Editing a minibinder against a LamG domain-containing protein

The binder covers a surface of the target, a LamG domain-containing protein, made mostly of beta strands and the loops around them. Aliphatic and aromatic side chains fill much of it, alongside histidines and other polar residues.

Target sequence: MEFWVKKDKIQWNDGLIEVLVNLTSKNKNGSIFIVKDSDNKLKFFHVLLGKGRTNVELDVSDLSSSETHHIAATWSVSKKETALYIDGGKKIAKSKIKY

Starting binder, 80 residues: SEEEMKKLTKKMFEEAKKNGENALIIIISPDGRPIIFLANGELEVEASIDGDKVTVTYTYRDENGEVRTETRTYDISDLQ

Predicted complex (target, then binder):
Amino acid sequence: MEFWVKKDKIQWNDGLIEVLVNLTSKNKNGSIFIVKDSDNKLKFFHVLLGKGRTNVELDVSDLSSSETHHIAATWSVSKKETALYIDGGKKIAKSKIKY
Amino acid sequence: SEEEMKKLTKKMFEEAKKNGENALIIIISPDGRPIIFLANGELEVEASIDGDKVTVTYTYRDENGEVRTETRTYDISDLQ
Repeated sequence: MEFWVKKDKIQWNDGLIEVLVNLTSKNKNGSIFIVKDSDNKLKFFHVLLGKGRTNVELDVSDLSSSETHHIAATWSVSKKETALYIDGGKKIAKSKIKY
Repeated sequence: SEEEMKKLTKKMFEEAKKNGENALIIIISPDGRPIIFLANGELEVEASIDGDKVTVTYTYRDENGEVRTETRTYDISDLQ
């Protein structure tokens, strides 16, 4: 298992891309990413190489960098579901995996 | 608070396990280091970052069905 983690403080509304987590399977066929994108949305991607990718996203431009935040990403390939939760469900997005 | 965030993490992992889902959780604090948790039904991982060091604790079932816990420390450059 390979993963990458953010080591610096996150700015939620700076219009810059920050990769929080990149977790890639050992054979490199599957990945998950959590990214604060330049549109100031937090995005959770589930990727199968050669099949496609699915994402969920939430606007995080209103989050305070001076407060603690809890981010949860869930997925099930067998159920074809992905979800992203912020602060215990104060923000929730869900999507279907199409592959 | 940190304790509230850890309780929320445990609650969400239990719910994900009940639903047969994988979960990854990040706790980001302004004055502390990010804490990352992962569970995929067979493997639980907790990672924390202190400077250039990442400490990762793995909990899994081995080939004999025994629960094992291992802790390893990595330099952040080794995770690229």

All structures and outcomes here are computed predictions, not measurements, and real binding may differ.

At the start, the binder's first strand pairs with the target strand running from H69 to W75, and its first helix lies across the target's H70, A72 and Y85. Each round edits the working design, meaning the best binder so far, and is compared with it.

What does L79->I do in the binder's tail, where leucine only grazes the target's F3 and W4? Computed binding stays about level, and the edit is not kept. Isoleucine makes no lasting target contact, while elsewhere binder L24 reaches target I32 and binder V45 reaches target M1. So marginal a tail contact probably leaves little to lose.

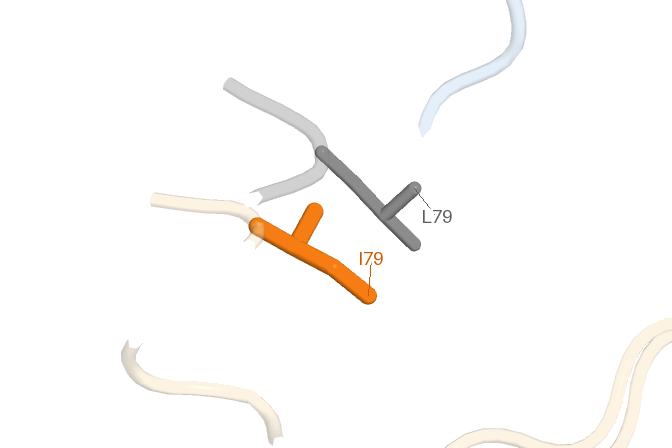
L79->I with the old binder laid onto the new pose, the old side chain gray and the new one orange; target residues, blue in close-ups, are too distant to be drawn here. These views use one predicted model apiece and draw its polar contacts as dashes; only those that persist from model to model count as bonds in the text.

What follows from pairing P30->I, at a loop proline against the target's S66, E67 and T68, with L38->S, at a second-strand leucine against its M1 and L23? Computed binding goes down sharply, and both edits are dropped. The binder can no longer be placed reliably. Isoleucine may distort the loop, and serine may give up a nonpolar contact, but this round cannot separate the effects.

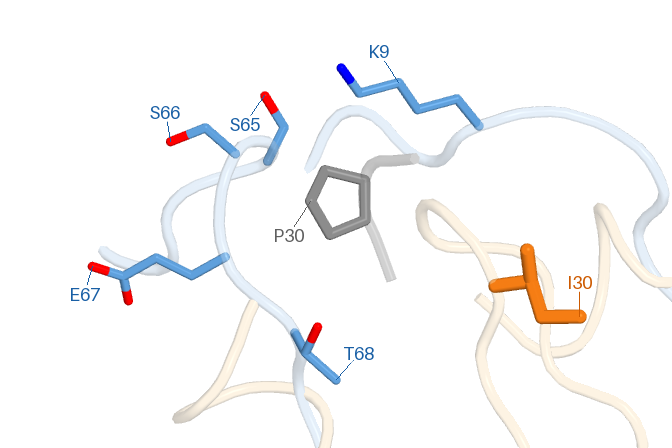
P30->I, with the variant laid onto the earlier design's pose, beside target K9, S65, S66, E67 and T68.

How do N22->S and L38->F fare together? The asparagine, in the first strand, touches the target's W75 and hydrogen-bonds to its backbone, while the leucine meets target M1 and L23. Computed binding goes up, and both edits enter the working design. Serine preserves the backbone pairing and contact with W75 but loses one hydrogen bond. Phenylalanine keeps leucine's partners and adds W75. Its larger ring plausibly covers this nonpolar patch better, though the pair alone cannot show which edit helps.

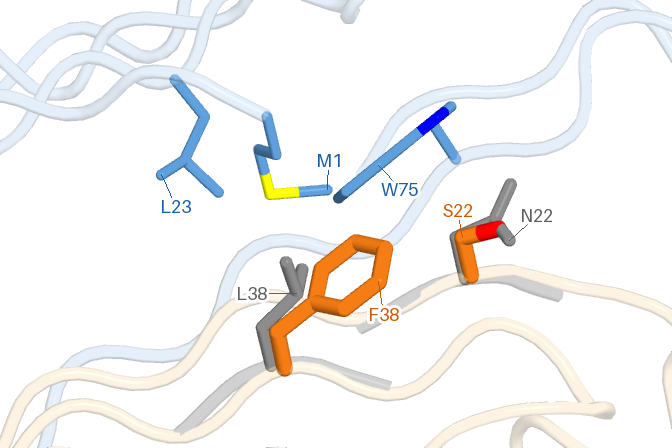
N22->S and L38->F with target M1, L23 and W75.

What happens with N19->Q, where a helix asparagine has a backbone hydrogen bond with target K79, plus I25->Q, where a first-strand isoleucine rests on target H70 and A72? There is a large fall in computed binding, and neither edit stays. With no dependable pose, new contacts cannot be read. A polar amide may be costly to bury in place of isoleucine, although the helix edit could also contribute.

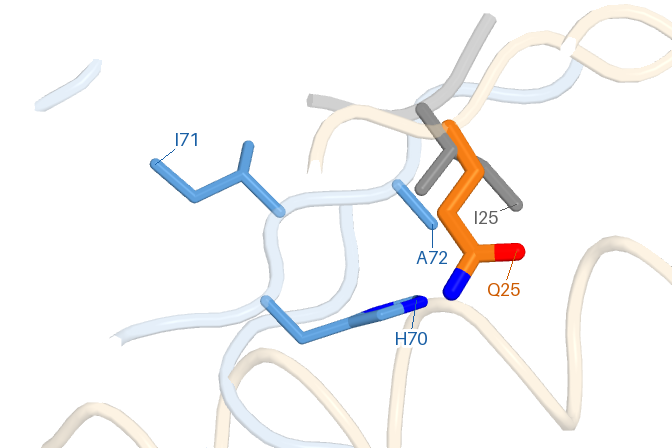
I25->Q, with the variant laid onto the earlier design's pose, beside target H70, I71 and A72.

What comes of L24->A, at a first-strand leucine that touches the target's V21, L23, I32, I34 and W75 and pairs with the backbone of its A73? Computed binding goes down, so leucine stays. Alanine retains the backbone bond and the W75 contact but loses the aliphatic partners. Strand pairing apparently does not make up for leaving this hydrophobic space underfilled.

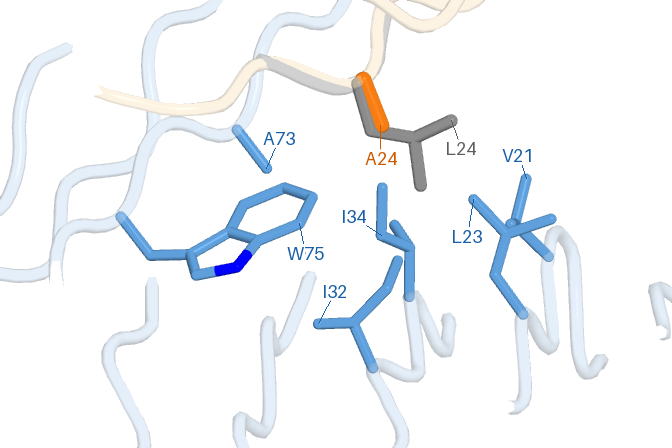
L24->A among target V21, L23, I32, I34, A73 and W75.

What about I27->F, at a first-strand isoleucine against target H70, combined with L79->V, at the tail leucine now resting on target F3? Computed binding goes far down, and the pair is discarded. Phenylalanine still meets H70, valine only brushes target F3 and W4, and binder M5 loses target T68. These modest shifts do not readily explain so large a fall, though the ring may crowd its neighbors.

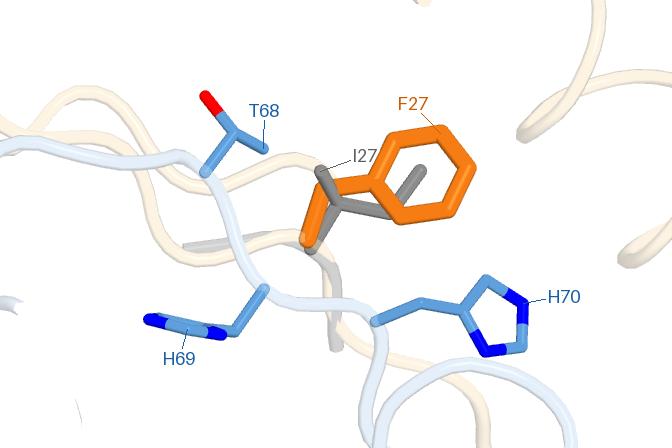
I27->F beside target T68, H69 and H70.

What does P30->I do alone, replacing the loop proline that now touches target S66 and E67? It sends computed binding steeply down, and proline remains. No trustworthy pose emerges, so this edit is enough to disrupt the modelled complex without L38->S. A bulky side chain that branches next to the backbone may fit this turn poorly.

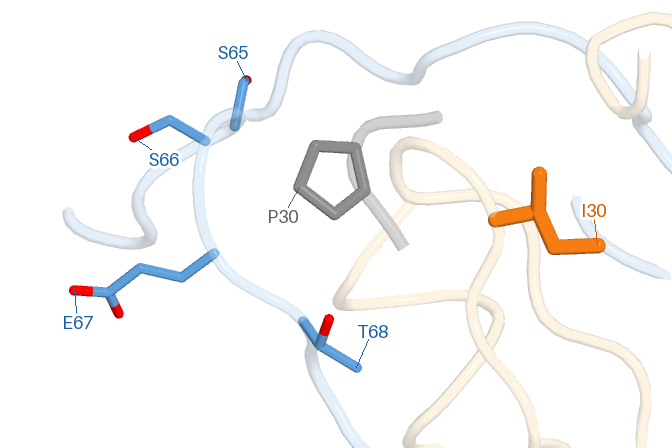
P30->I, with the variant laid onto the earlier design's pose, beside target S65, S66, E67 and T68.

How does the design respond to P34->M, at a second-strand proline that scarcely reaches the target's V5, K6 and K7? Computed binding goes up, and methionine joins the working design. It lies against target K6, while binder I26, I28 and V56 gain contacts with target I34, H69 and F3, respectively, and binder I28 loses target L20. The longer reach may help, as may restoring the backbone NH that proline lacks within a strand.

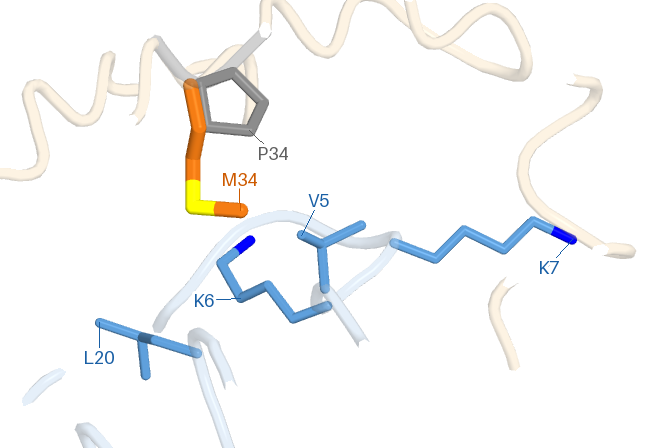
P34->M with target V5, K6, K7 and L20.

Does L8->I matter, at a helix leucine leaning on target H70? Computed binding hardly moves, and leucine is retained. Isoleucine touches target G88 instead. The two side chains are equal in size and similarly nonpolar, so one contact probably substitutes for the other.

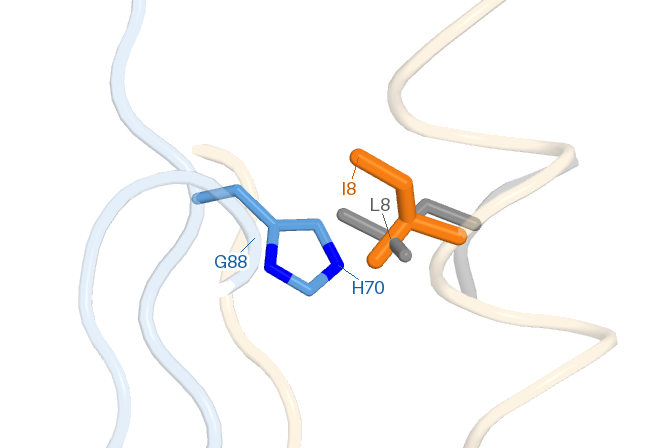
L8->I with target H70 and G88.

What is the effect of L8->E, at that same leucine on target H70, together with I26->E? This first-strand isoleucine sits against the target's L20, V21 and I34 and pairs with the backbone of its I71. Computed binding goes down a long way, and both edits are set aside. The prediction finds no convincing placement. Burying a charge among hydrophobic side chains at position 26 is a likely cause, but neither glutamate is tested alone.

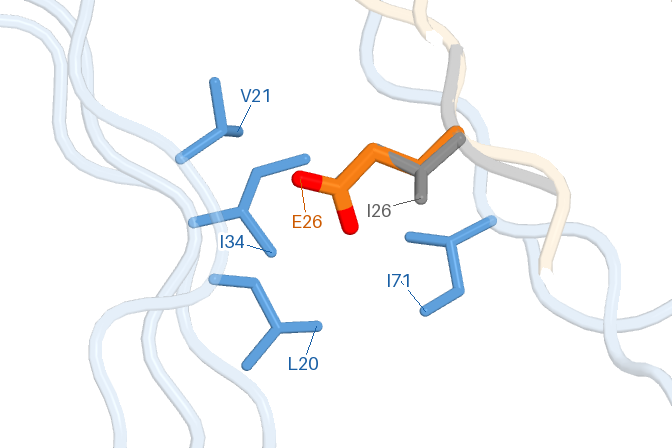
I26->E, with the variant laid onto the earlier design's pose, beside target L20, V21, I34 and I71.

What if S22->N restores the original residue, where serine touches target W75 and pairs with its backbone? Computed binding is essentially unchanged, so serine stays. Asparagine keeps both interactions and regains its extra hydrogen bond, to no evident benefit. This suggests that L38->F supplied the gain when the two positions changed together.

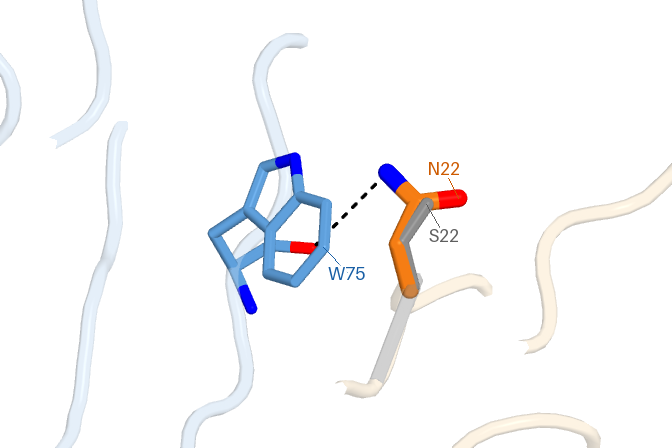
S22->N beside target W75.

How does P30->A play out, at the proline lying along target S66, E67 and T68? Computed binding holds about steady, and the edit is not carried forward. Alanine keeps S66 and E67, loses T68 and makes a backbone hydrogen bond to target K9. Set beside the isoleucine result, this suggests that the turn needs a compact residue more than proline's ring in particular.

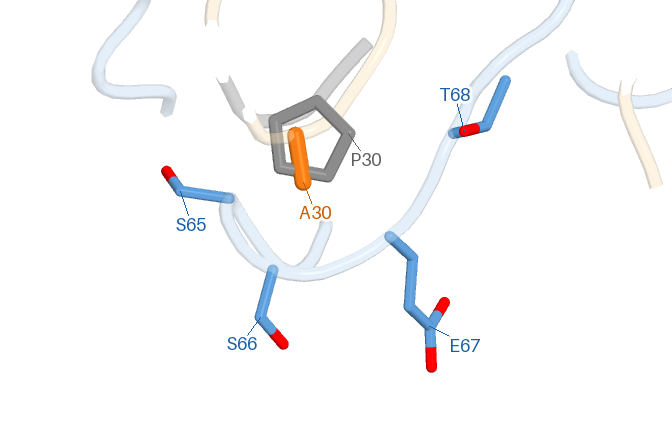
P30->A with target S65, S66, E67 and T68.

What does S22->M bring, in place of the serine paired with target W75? Little changes in computed binding, and the working design keeps serine. Methionine maintains the pairing and also reaches target I32. Nearby, binder E21 trades target W75 for a hydrogen bond to target S76 and a salt bridge with target K79, while binder N19 loses its bond to K79. These shifts may cancel, and the backbone pairing common to serine, asparagine and methionine seems to matter most.

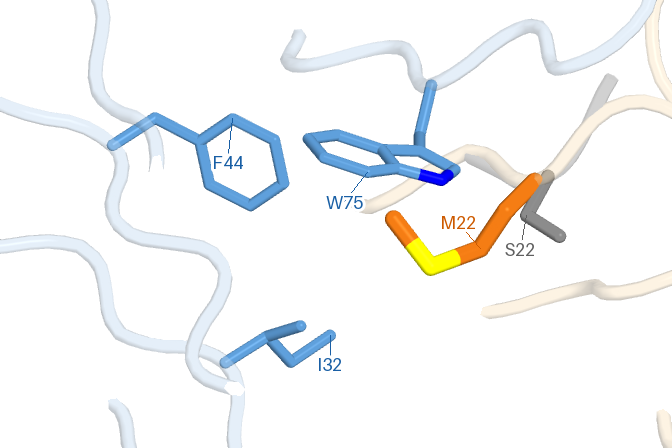
S22->M with target I32, F44 and W75.

Where does L24->F lead, when the leucine now touches target I32, I34 and W75 and pairs with target A73? Computed binding goes down, and the edit is rejected. The ring keeps those partners and adds target V21 and L23, but binder I26, I36 and F38 lose target L20, V21 and L23, respectively. Phenylalanine appears to gain contacts at its neighbors' expense. With alanine also unfavorable, the site seems to suit a medium-sized side chain.

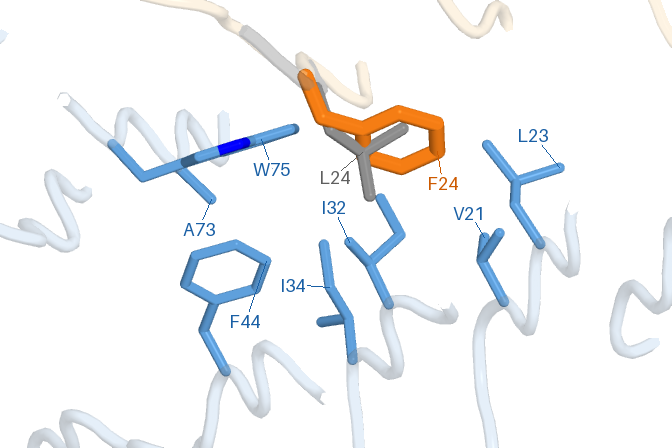
L24->F among target V21, L23, I32, I34, F44, A73 and W75.

What results from I49->N, at a third-strand isoleucine against target V5? The edit brings computed binding down, so isoleucine remains. Asparagine still touches V5, binder M34 gains target V5 and L20, and binder F38 loses target I32. A valine side chain offers an amide no hydrogen-bond partner, so the surviving contact is probably less favorable.

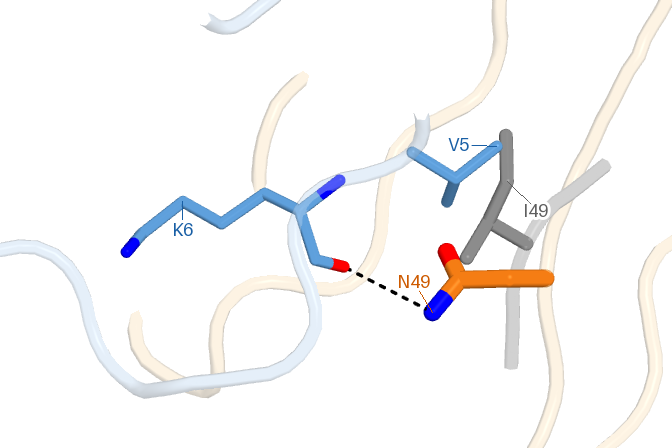
I49->N beside target V5 and K6.

Does A23->H make a difference, where a first-strand alanine only skims target A73, T74 and W75? Computed binding goes down, and alanine is kept. Histidine touches those residues just as lightly, while binder E21 loses target W75 and binder I36 loses target V5. The larger ring may nudge the binder out of position without adding a useful interaction.

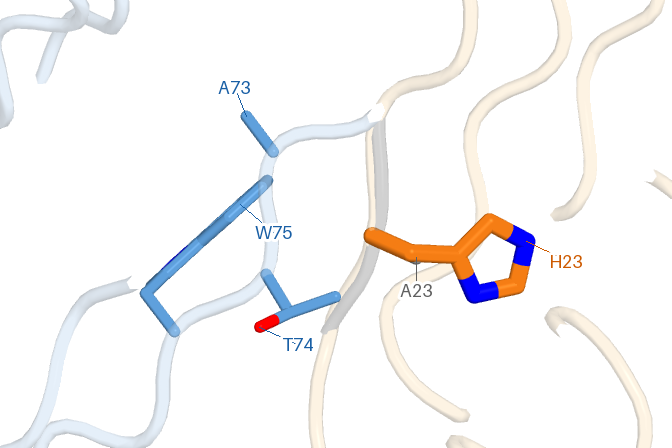
A23->H with target A73, T74 and W75.

What do F13->L and S29->M do together, when the helix phenylalanine has no stable target contact and the first-strand serine just brushes target T68? Computed binding goes up, and the working design takes both. Methionine settles against T68, leucine stays off the interface, and binder M5 and I28 cease to rest against target H69. The gain could come from the new contact or from a better fit within the binder, and neither edit can claim it alone.

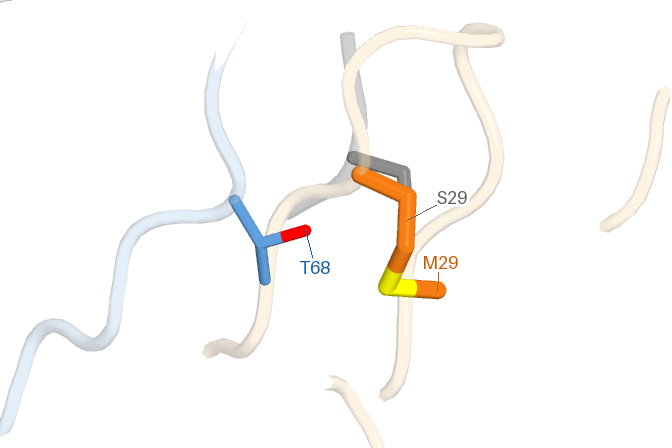
S29->M beside target T68.

How does T9->S fare, at a helix threonine hydrogen-bonded to target H70? Computed binding is much the same, and threonine stays. Serine makes that bond too, while binder M5 and L43 pick up target H69 and M1, respectively. The shared hydroxyl seems to be the useful part, with threonine's methyl group dispensable.

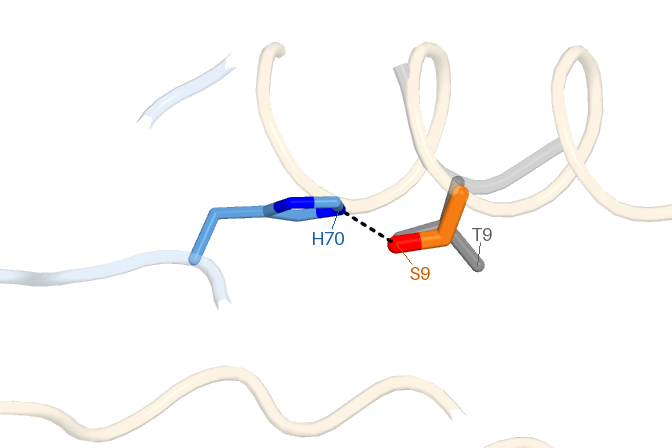
T9->S beside target H70.

The best design overall carries F13->L, N22->S, S29->M, P34->M and L38->F. Its computed binding is far above that of the starting binder, and its interface is predicted with confidence.

Final binder: SEEEMKKLTKKMLEEAKKNGESALIIIIMPDGRMIIFFANGELEVEASIDGDKVTVTYTYRDENGEVRTETRTYDISDLQ

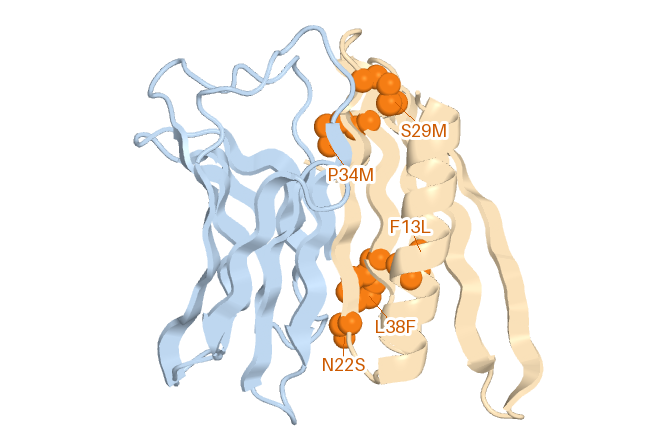
The whole final complex, with the target pale blue, the binder pale orange and the side chains that differ from the start as orange spheres.

The predictions favor a binder that extends the target's sheet, with backbone bonds from binder positions 22, 24, 26 and 28 to target W75, A73, I71 and H69. Around that pairing they favor nonpolar side chains of fitting size: leucine at binder position 24 against target V21, I32, I34 and W75, isoleucine at 49 against target V5, and probably an aromatic ring at 38 against target M1, L23 and W75. Isoleucines at binder positions 25, 26 and 27 also look worth keeping, though that evidence comes from paired edits.

Elsewhere on the binder, the predictions favor methionine over proline at 34, a compact proline or alanine at 30, and alanine over histidine at 23. Methionine at 29 is favored in company with leucine at 13. Either threonine or serine at 9 supplies the hydrogen bond to target H70, and binder position 22 accepts varied side chains. They argue against polar or charged residues facing the target's hydrophobic patches, against shrinking or enlarging the binder's L24, and against extra bulk at its positions 23 and 30.